# Shaping a minibinder against the acetolactate synthase small subunit

The starting design is a 66-residue minibinder that lays its third strand alongside a strand of the target, the small subunit of a bacterial acetolactate synthase. The binder's helix rests against a neighboring target helix. All structures and binding effects here are predictions, and none of these binders has been made or measured.

Target sequence: MKHTISVLVENHSGVLSRISGLFSRRGFNIESLAVGPTNDESISRITIVADGDDHTVEQIEKQLNKLIEVIKVKTFGRDEFVARELMIVKVNAPADKRSEIMTIAEITGAKVMDITLTTMTLEICDRYDRLCRFEKVIEPYGILEMARTGTVAVERGAEYFSAKK

Starting design: GRPRWRVEVVASEVDDHGYLWALVRGSNDRGETRYFPFVLKLQPDDEVDDVLDDILDLVQAVVANN

Modelled complex:
């Protein structure tokens, strides 16, 4: 079962080294990890997608909370978060296939970013499951190149993480 | 056995605001590829190469159990 975990950390020198030491010793199954800034320049957000049971998630949370730089750890419940992952993909798109691929882009909300005589480059930003379905639909044309960022997520509604006292 | 993973920085840049942008690629002997993005505010005592090494170590730890 996949769990989406949001971790707020202080931007201190060596913080990633301390986090990597934690994961090295524990053998957690991490499907995705992305690190980026927040609206507070002193704080970064790490979004983790972990595969495991509730005990595994509890251990991840417990271990992360032991780190002095970790401000908050939140595991999101189903429907408690908004999540997106960006995919950029180049597909084989000969002239007789372009219309089909453009129709797929229209239906899925993907954007056509580049067209050549033989290729199309598409951008899609959506939930993990929708990116997986998009990938399966375009794969028969020939995926020439693909990059994905991993998931970034924040809590729905009025709830928020804050580092303020 | 678990697959062997190789991790490498495939792109990095420091922008005009002091943020390090890094993209790490993990690939394994089963033909699987994963990307891990990092955007980090560099602290005054950070060396870029040391931060990149920390990023690689973290990604290696993450993929080792996959």

The strands pair through backbone hydrogen bonds from binder Pro37 and Val39 to target Val35. Binder Phe36, Phe38, Leu40 and Leu58 cover a hydrophobic patch that includes target Leu16, Ile19, Phe23, Leu33 and Val35. Each round mutates the parent sequence, meaning the best design so far, and is compared with it.

## The paired strand and the loop beyond it

Round 1 combines F36S, F38W and K41W, and the variant scores far below the parent sequence. In the parent, the binder's two phenylalanines cover target Leu33, with Phe38 also reaching Leu16 and Val35, while binder Lys41 forms a salt bridge with target Glu41. The variant cannot be placed reliably. Shrinking one ring, enlarging another and removing a charge could each contribute.

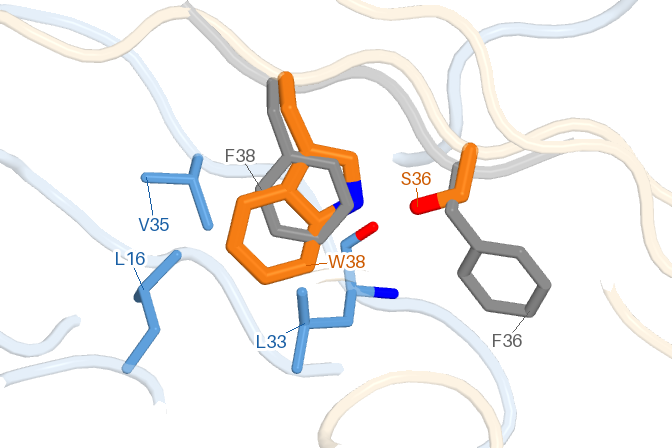
F38W and F36S, overlaid on the earlier design's pose near target Leu16, Leu33 and Val35, with old side chains in gray, new ones in orange and target residues in blue. Each close-up shows one of several predicted models, with close polar atoms joined by dashes; the text follows the consensus of the predictions, so the two can differ.

In round 2, D45Q ranks about level with the parent sequence, which is retained. Binder Asp45 only grazes target Ser13, whereas the longer glutamine hydrogen-bonds to it. Binder Arg34 meanwhile loses its bond to the backbone of target Ile30, so gain and loss may cancel.

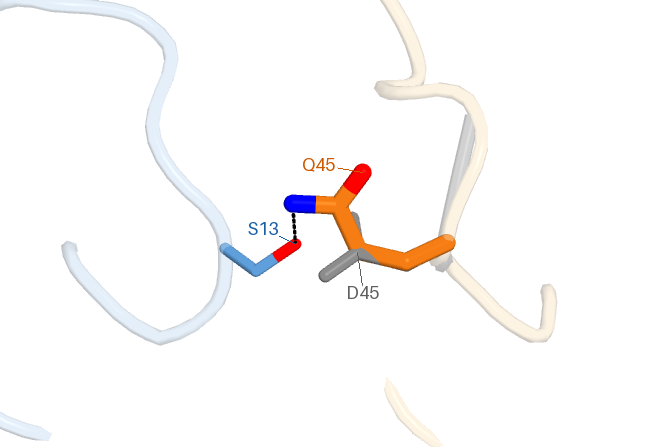
D45Q beside target Ser13.

Round 3 introduces P37S, which is predicted to bind far more tightly and becomes the parent sequence. Binder Pro37 lies against target Ala34 and Thr149, but proline has no backbone NH to donate. Serine keeps the pairing with target Val35 and bonds to the backbone of Thr149 through both its main chain and its side chain. These additions probably explain the gain, outweighing a lost bond from binder Asn66 to target Ile30.

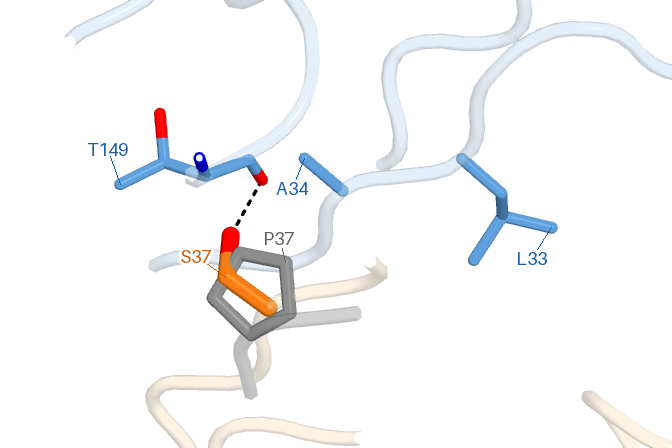
P37S among target Leu33, Ala34 and Thr149.

With S37Y and D46Q, round 4 ranks far lower, and both mutations are discarded. Binder Tyr37 still touches target Thr149 but makes none of serine's hydrogen bonds to it, suggesting that the ring is too bulky for a close approach. Binder Gln46 also reduces aspartate's hydrogen bond with target Ser13 to a simple contact.

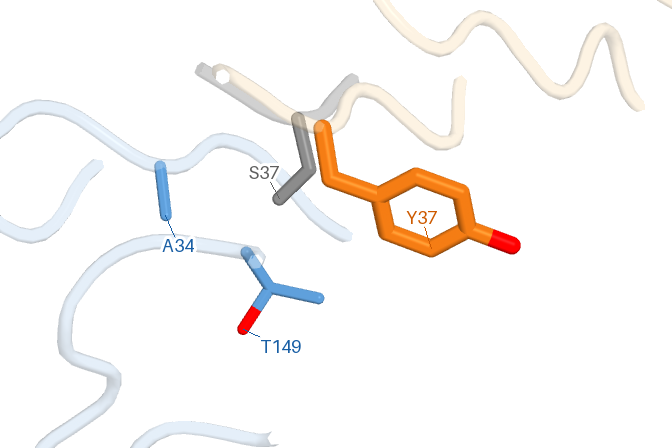
S37Y next to target Ala34 and Thr149.

## The helix and the strand beside it

Round 5 brings together V39F, L58I and A61T; the result is inferior by the score. Binder Phe39 repeats valine's contacts, and Thr61 adds a hydrogen bond to target Ser20. Binder Ile58, however, keeps only target Ile19 and Ser20, giving up the Phe23 and Leu33 that leucine reaches. Poorer coverage of the patch is a plausible cause, though it is not isolated.

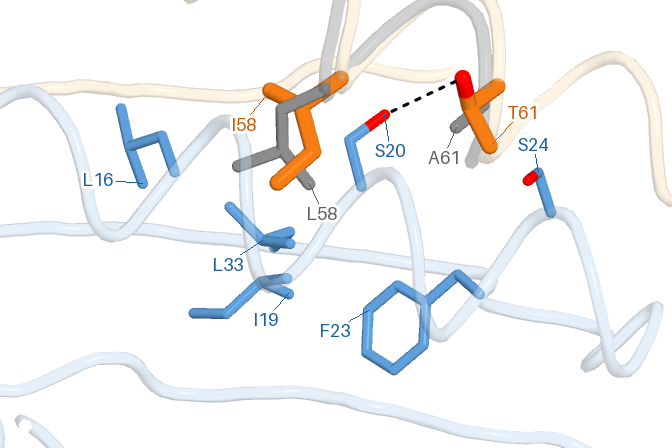
L58I and A61T facing target Ile19, Ser20, Phe23, Ser24 and Leu33.

The round 6 pair, S37L and Q43S, scores far below the parent sequence. No dependable complex emerges. Leucine lacks the hydroxyl that binder Ser37 offers target Thr149, and serine may be too short to replace binder Gln43 at target Asn11 and His12.

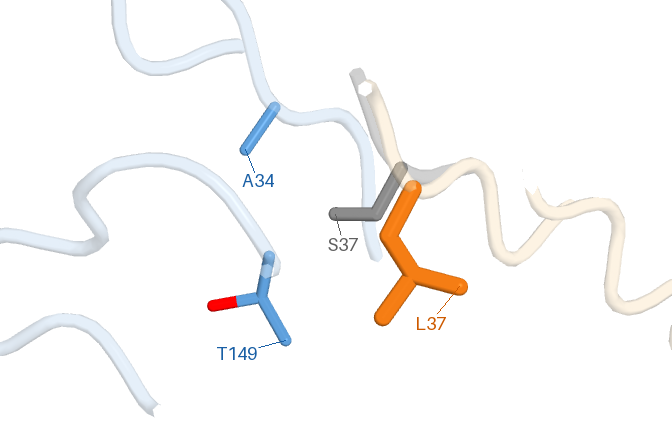
S37L near target Ala34 and Thr149.

In round 7, L23A, F36Y and A61V together are predicted to bind more weakly. Binder position 23 loses its faint contact with target Ala147 and Arg148. Binder Tyr36 still meets target Leu33, and Val61 still meets target Phe23 and Ser24. The mutated sites thus explain little, but binder Ser37 loses its main-chain bond to target Thr149, which may signal a disturbed strand.

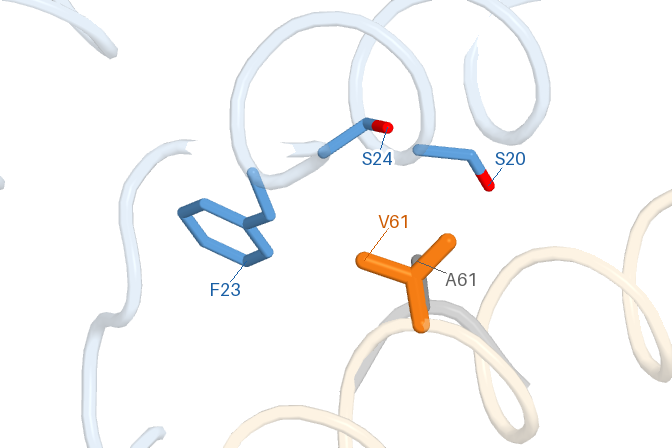
A61V against target Ser20, Phe23 and Ser24.

Round 8 tries S37W with V62I and ranks far lower. The variant has no credible bound arrangement. Binder Val62 had touched target Phe23 and Ile30, and isoleucine adds only a carbon there. Tryptophan is the likelier cause, since tyrosine and leucine in place of binder Ser37 also accompany large losses.

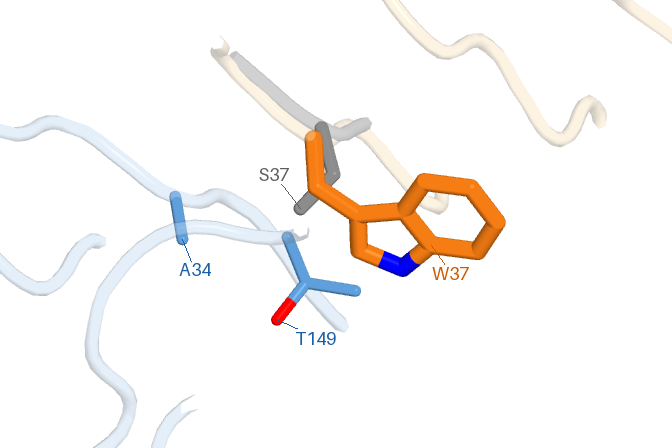
S37W beside target Ala34 and Thr149.

For round 9 the mutations are L40Q and L58D, and the variant scores below the parent sequence. Binder Gln40 loses leucine's contact with target Val35. Binder Asp58 hydrogen-bonds to target Ser17 and Ser20 but leaves Ile19, Phe23 and Leu33. Polar bonds appear not to repay the lost hydrophobic burial.

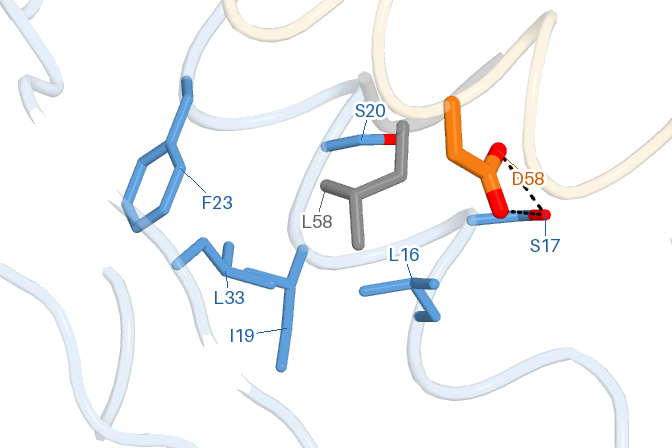
L58D near target Leu16, Ser17, Ile19, Ser20, Phe23 and Leu33.

## Along the strand and out to the helix tip

V39I, in round 10, leaves the score essentially unchanged and is not adopted. Like valine, binder Ile39 pairs with target Val35 and touches target Pro37. The pairing uses main-chain atoms, so an extra carbon presumably adds little.

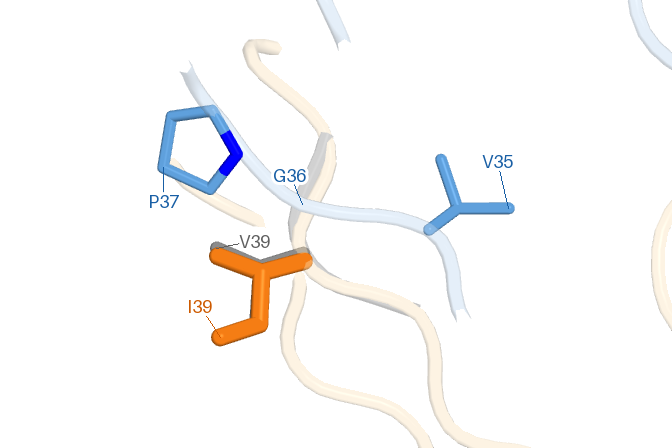
V39I alongside target Val35, Gly36 and Pro37.

Round 11 repeats V39I with Q43R, and this variant ranks about even with the parent sequence, which stays. Binder Ile39 behaves as before. Binder Arg43 keeps contact with target His12 and trades glutamine's bond to the Asn11 backbone for one to Ser13. This loop appears to accept alternative polar partners.

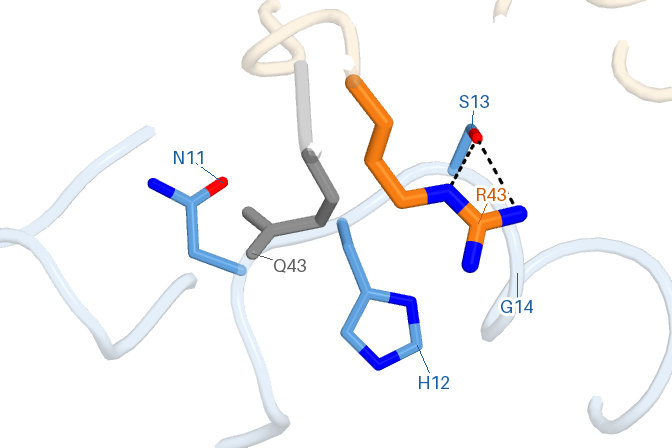
Q43R by target Asn11, His12, Ser13 and Gly14.

Round 12 pairs A61V with N66V, is superior by the score, and supplies the next parent sequence. Binder Val61 presents more hydrophobic surface than alanine to target Phe23 and Ser24, while Val66 has less contact with target Asn29 than asparagine did. Backbone bonds appear from binder Ser37 to target Leu33 and from binder Leu58 to target Ser20. The helix may be better seated, but A61V also occurs in the lower-ranking round 7 and cannot take the credit alone.

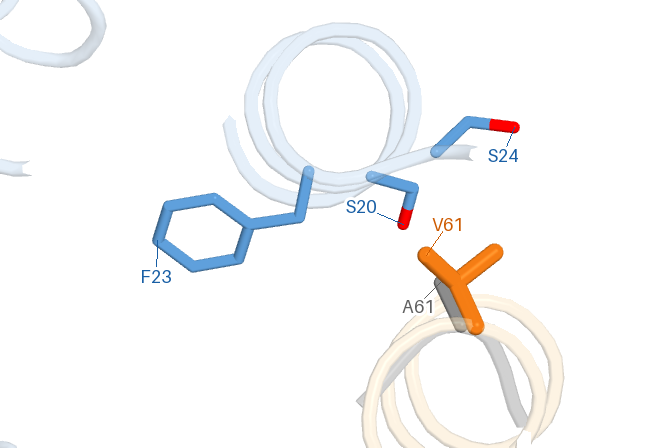
A61V with target Ser20, Phe23 and Ser24.

## The rim of the interface

In round 13, Y35D is predicted to bind more weakly and is dropped. Binder Tyr35 rests against target Met146 and Arg148. Aspartate bonds to the Arg148 backbone but loses Met146, and binder Ser37 no longer pairs with target Leu33. A negative charge near an arginine looks attractive, yet no salt bridge forms, and the charge may be costly to shield from water.

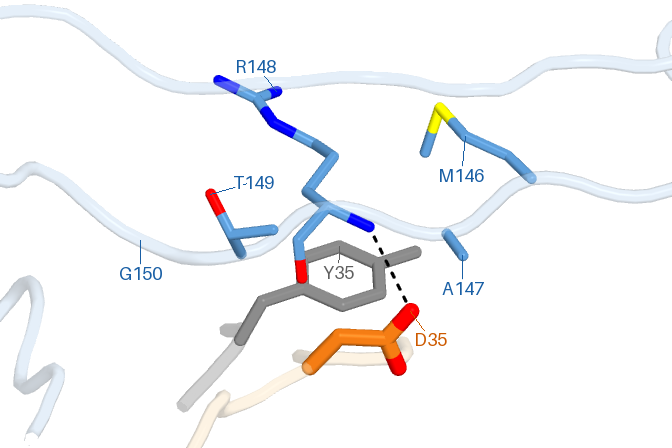
Y35D near target Met146, Ala147, Arg148 and Thr149.

Round 14 makes Y35N and D46Y, scores above the parent sequence, and replaces it. Binder Asn35 also gives up target Met146 and keeps Arg148, but it is neutral and the pairing with target Leu33 survives. Binder Tyr46 exchanges a hydrogen bond to target Ser13 for broader contact with His12, Ser13 and Val15. Either mutation, or both, could underlie the gain.

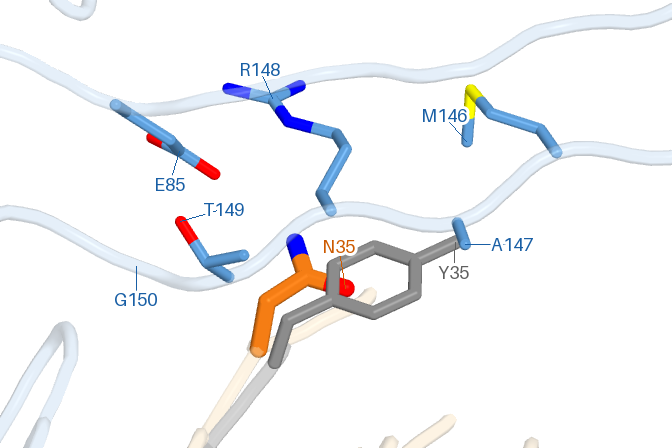
Y35N with target Glu85, Met146, Ala147, Arg148 and Thr149.

Y19W and R25K, in round 15, rank no higher or lower to speak of, and neither is kept. Binder Trp19 extends tyrosine's contact with target Pro37 to Glu41, while binder Lys25 loses arginine's bond to the backbone of target Met146. The effects may offset each other.

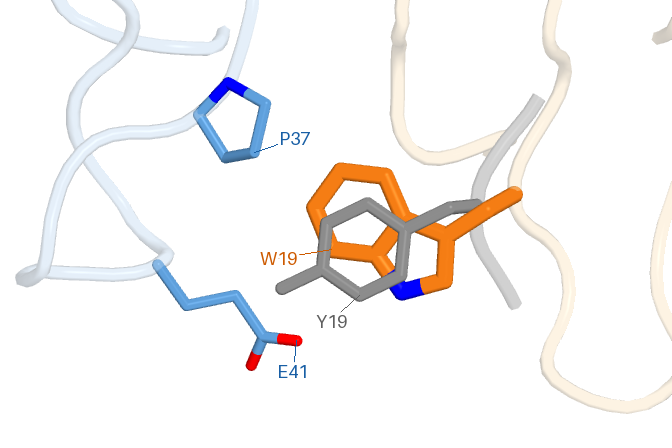
Y19W beside target Pro37 and Glu41.

Round 16 combines V39A, L40H and K41R, which are predicted to bind more tightly and are carried forward. Binder Ala39 keeps its pairing with target Val35 but leaves target Pro37, which binder Trp21 now touches. Binder His40 retains target Leu16 and loses Val35. Binder Arg41 bonds to the backbone of target Glu41, replacing lysine's salt bridge, and binder Gln43 gains a bond to target Ser13. With losses alongside the gains, the contacts offer no clear explanation.

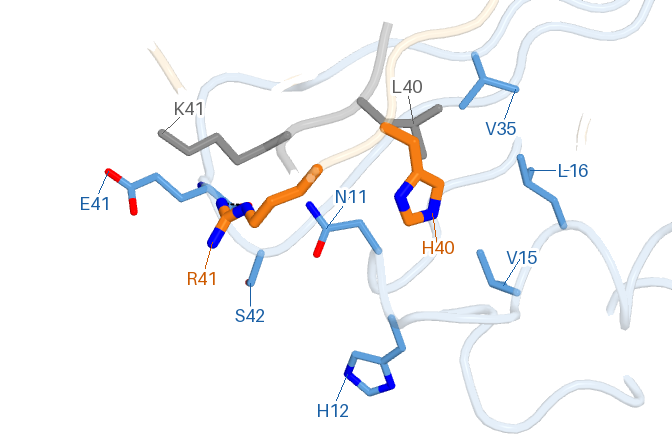
L40H and K41R near target Asn11, His12, Leu16, Val35 and Glu41.

## The helix base and the strand center

With D54Y and I55Y, round 17 is far inferior by the score. Binder Asp54 and Ile55 only skim the region around target Leu16 and Ser17, and the tyrosines make fuller contact. However, binder Arg41 swaps its backbone bond with target Glu41 for a salt bridge, and binder Gln43 loses its bond to target Ser13. The rings may crowd the interface or disturb the binder's own fold.

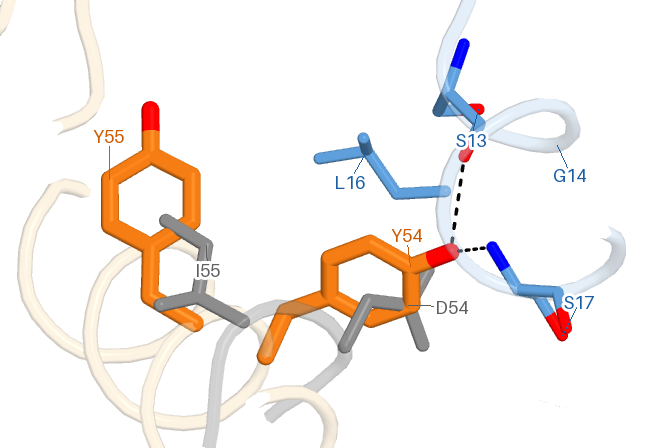
D54Y and I55Y by target Ser13, Gly14, Leu16 and Ser17.

Round 18 restores two starting residues through N35Y and S37P, and scores far below the parent sequence. Binder Tyr35 gains contact with target Met146 and Ala147, but binder Pro37 forfeits serine's hydrogen bonds to target Leu33 and Thr149. Given round 3, proline is probably the main cause.

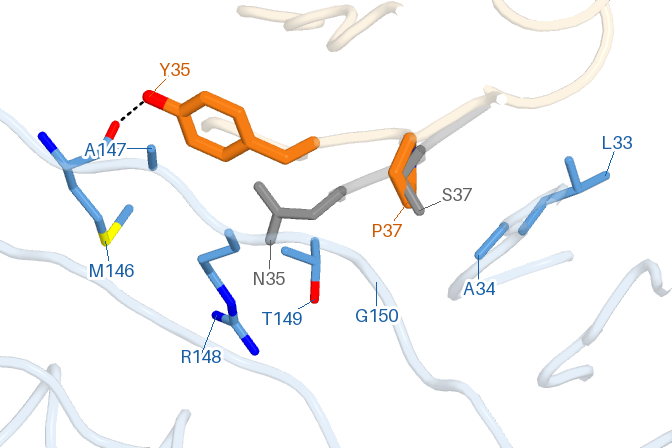
S37P and N35Y among target Leu33, Ala34, Met146, Ala147, Arg148 and Thr149.

## What the target asks of a binder

The best design comes from round 16 and carries Y35N, P37S, V39A, L40H, K41R, D46Y, A61V and N66V. Its interface is modelled with confidence, and it is predicted to bind far more tightly than the starting design.

Final sequence: GRPRWRVEVVASEVDDHGYLWALVRGSNDRGETRNFSFAHRLQPDYEVDDVLDDILDLVQVVVANV

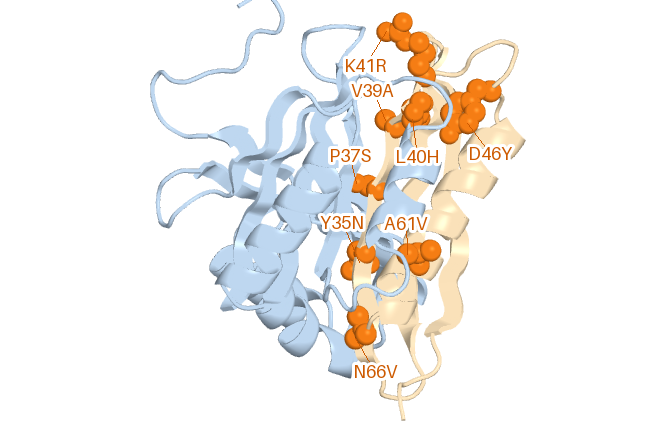
The final complex, with the target in pale blue, the binder in pale orange and side chains that differ from the start as orange spheres.

Above all, the predictions favor a binder strand that pairs with target Leu33 and Val35, with a small hydrogen-bonding residue, serine, at binder position 37 to engage target Thr149. They also favor hydrophobic cover for the adjoining patch, supplied by binder Phe36, Phe38, Leu58, Val61 and Val62, although these positions are varied only in combinations.

The margins are more permissive. Binder position 39 contributes chiefly its backbone and accepts alanine, valine or isoleucine. The best design sets His40 against target Leu16, Arg41 against target Glu41, and Gln43 and Tyr46 against target Ser13, with a neutral residue at binder position 35.

The predictions disfavor proline or a bulky side chain at binder position 37, aspartate at 35, and paired tyrosines at 54 and 55. They also argue against trading the hydrophobic reach of binder Leu58 for hydrogen bonds at the edge of the patch.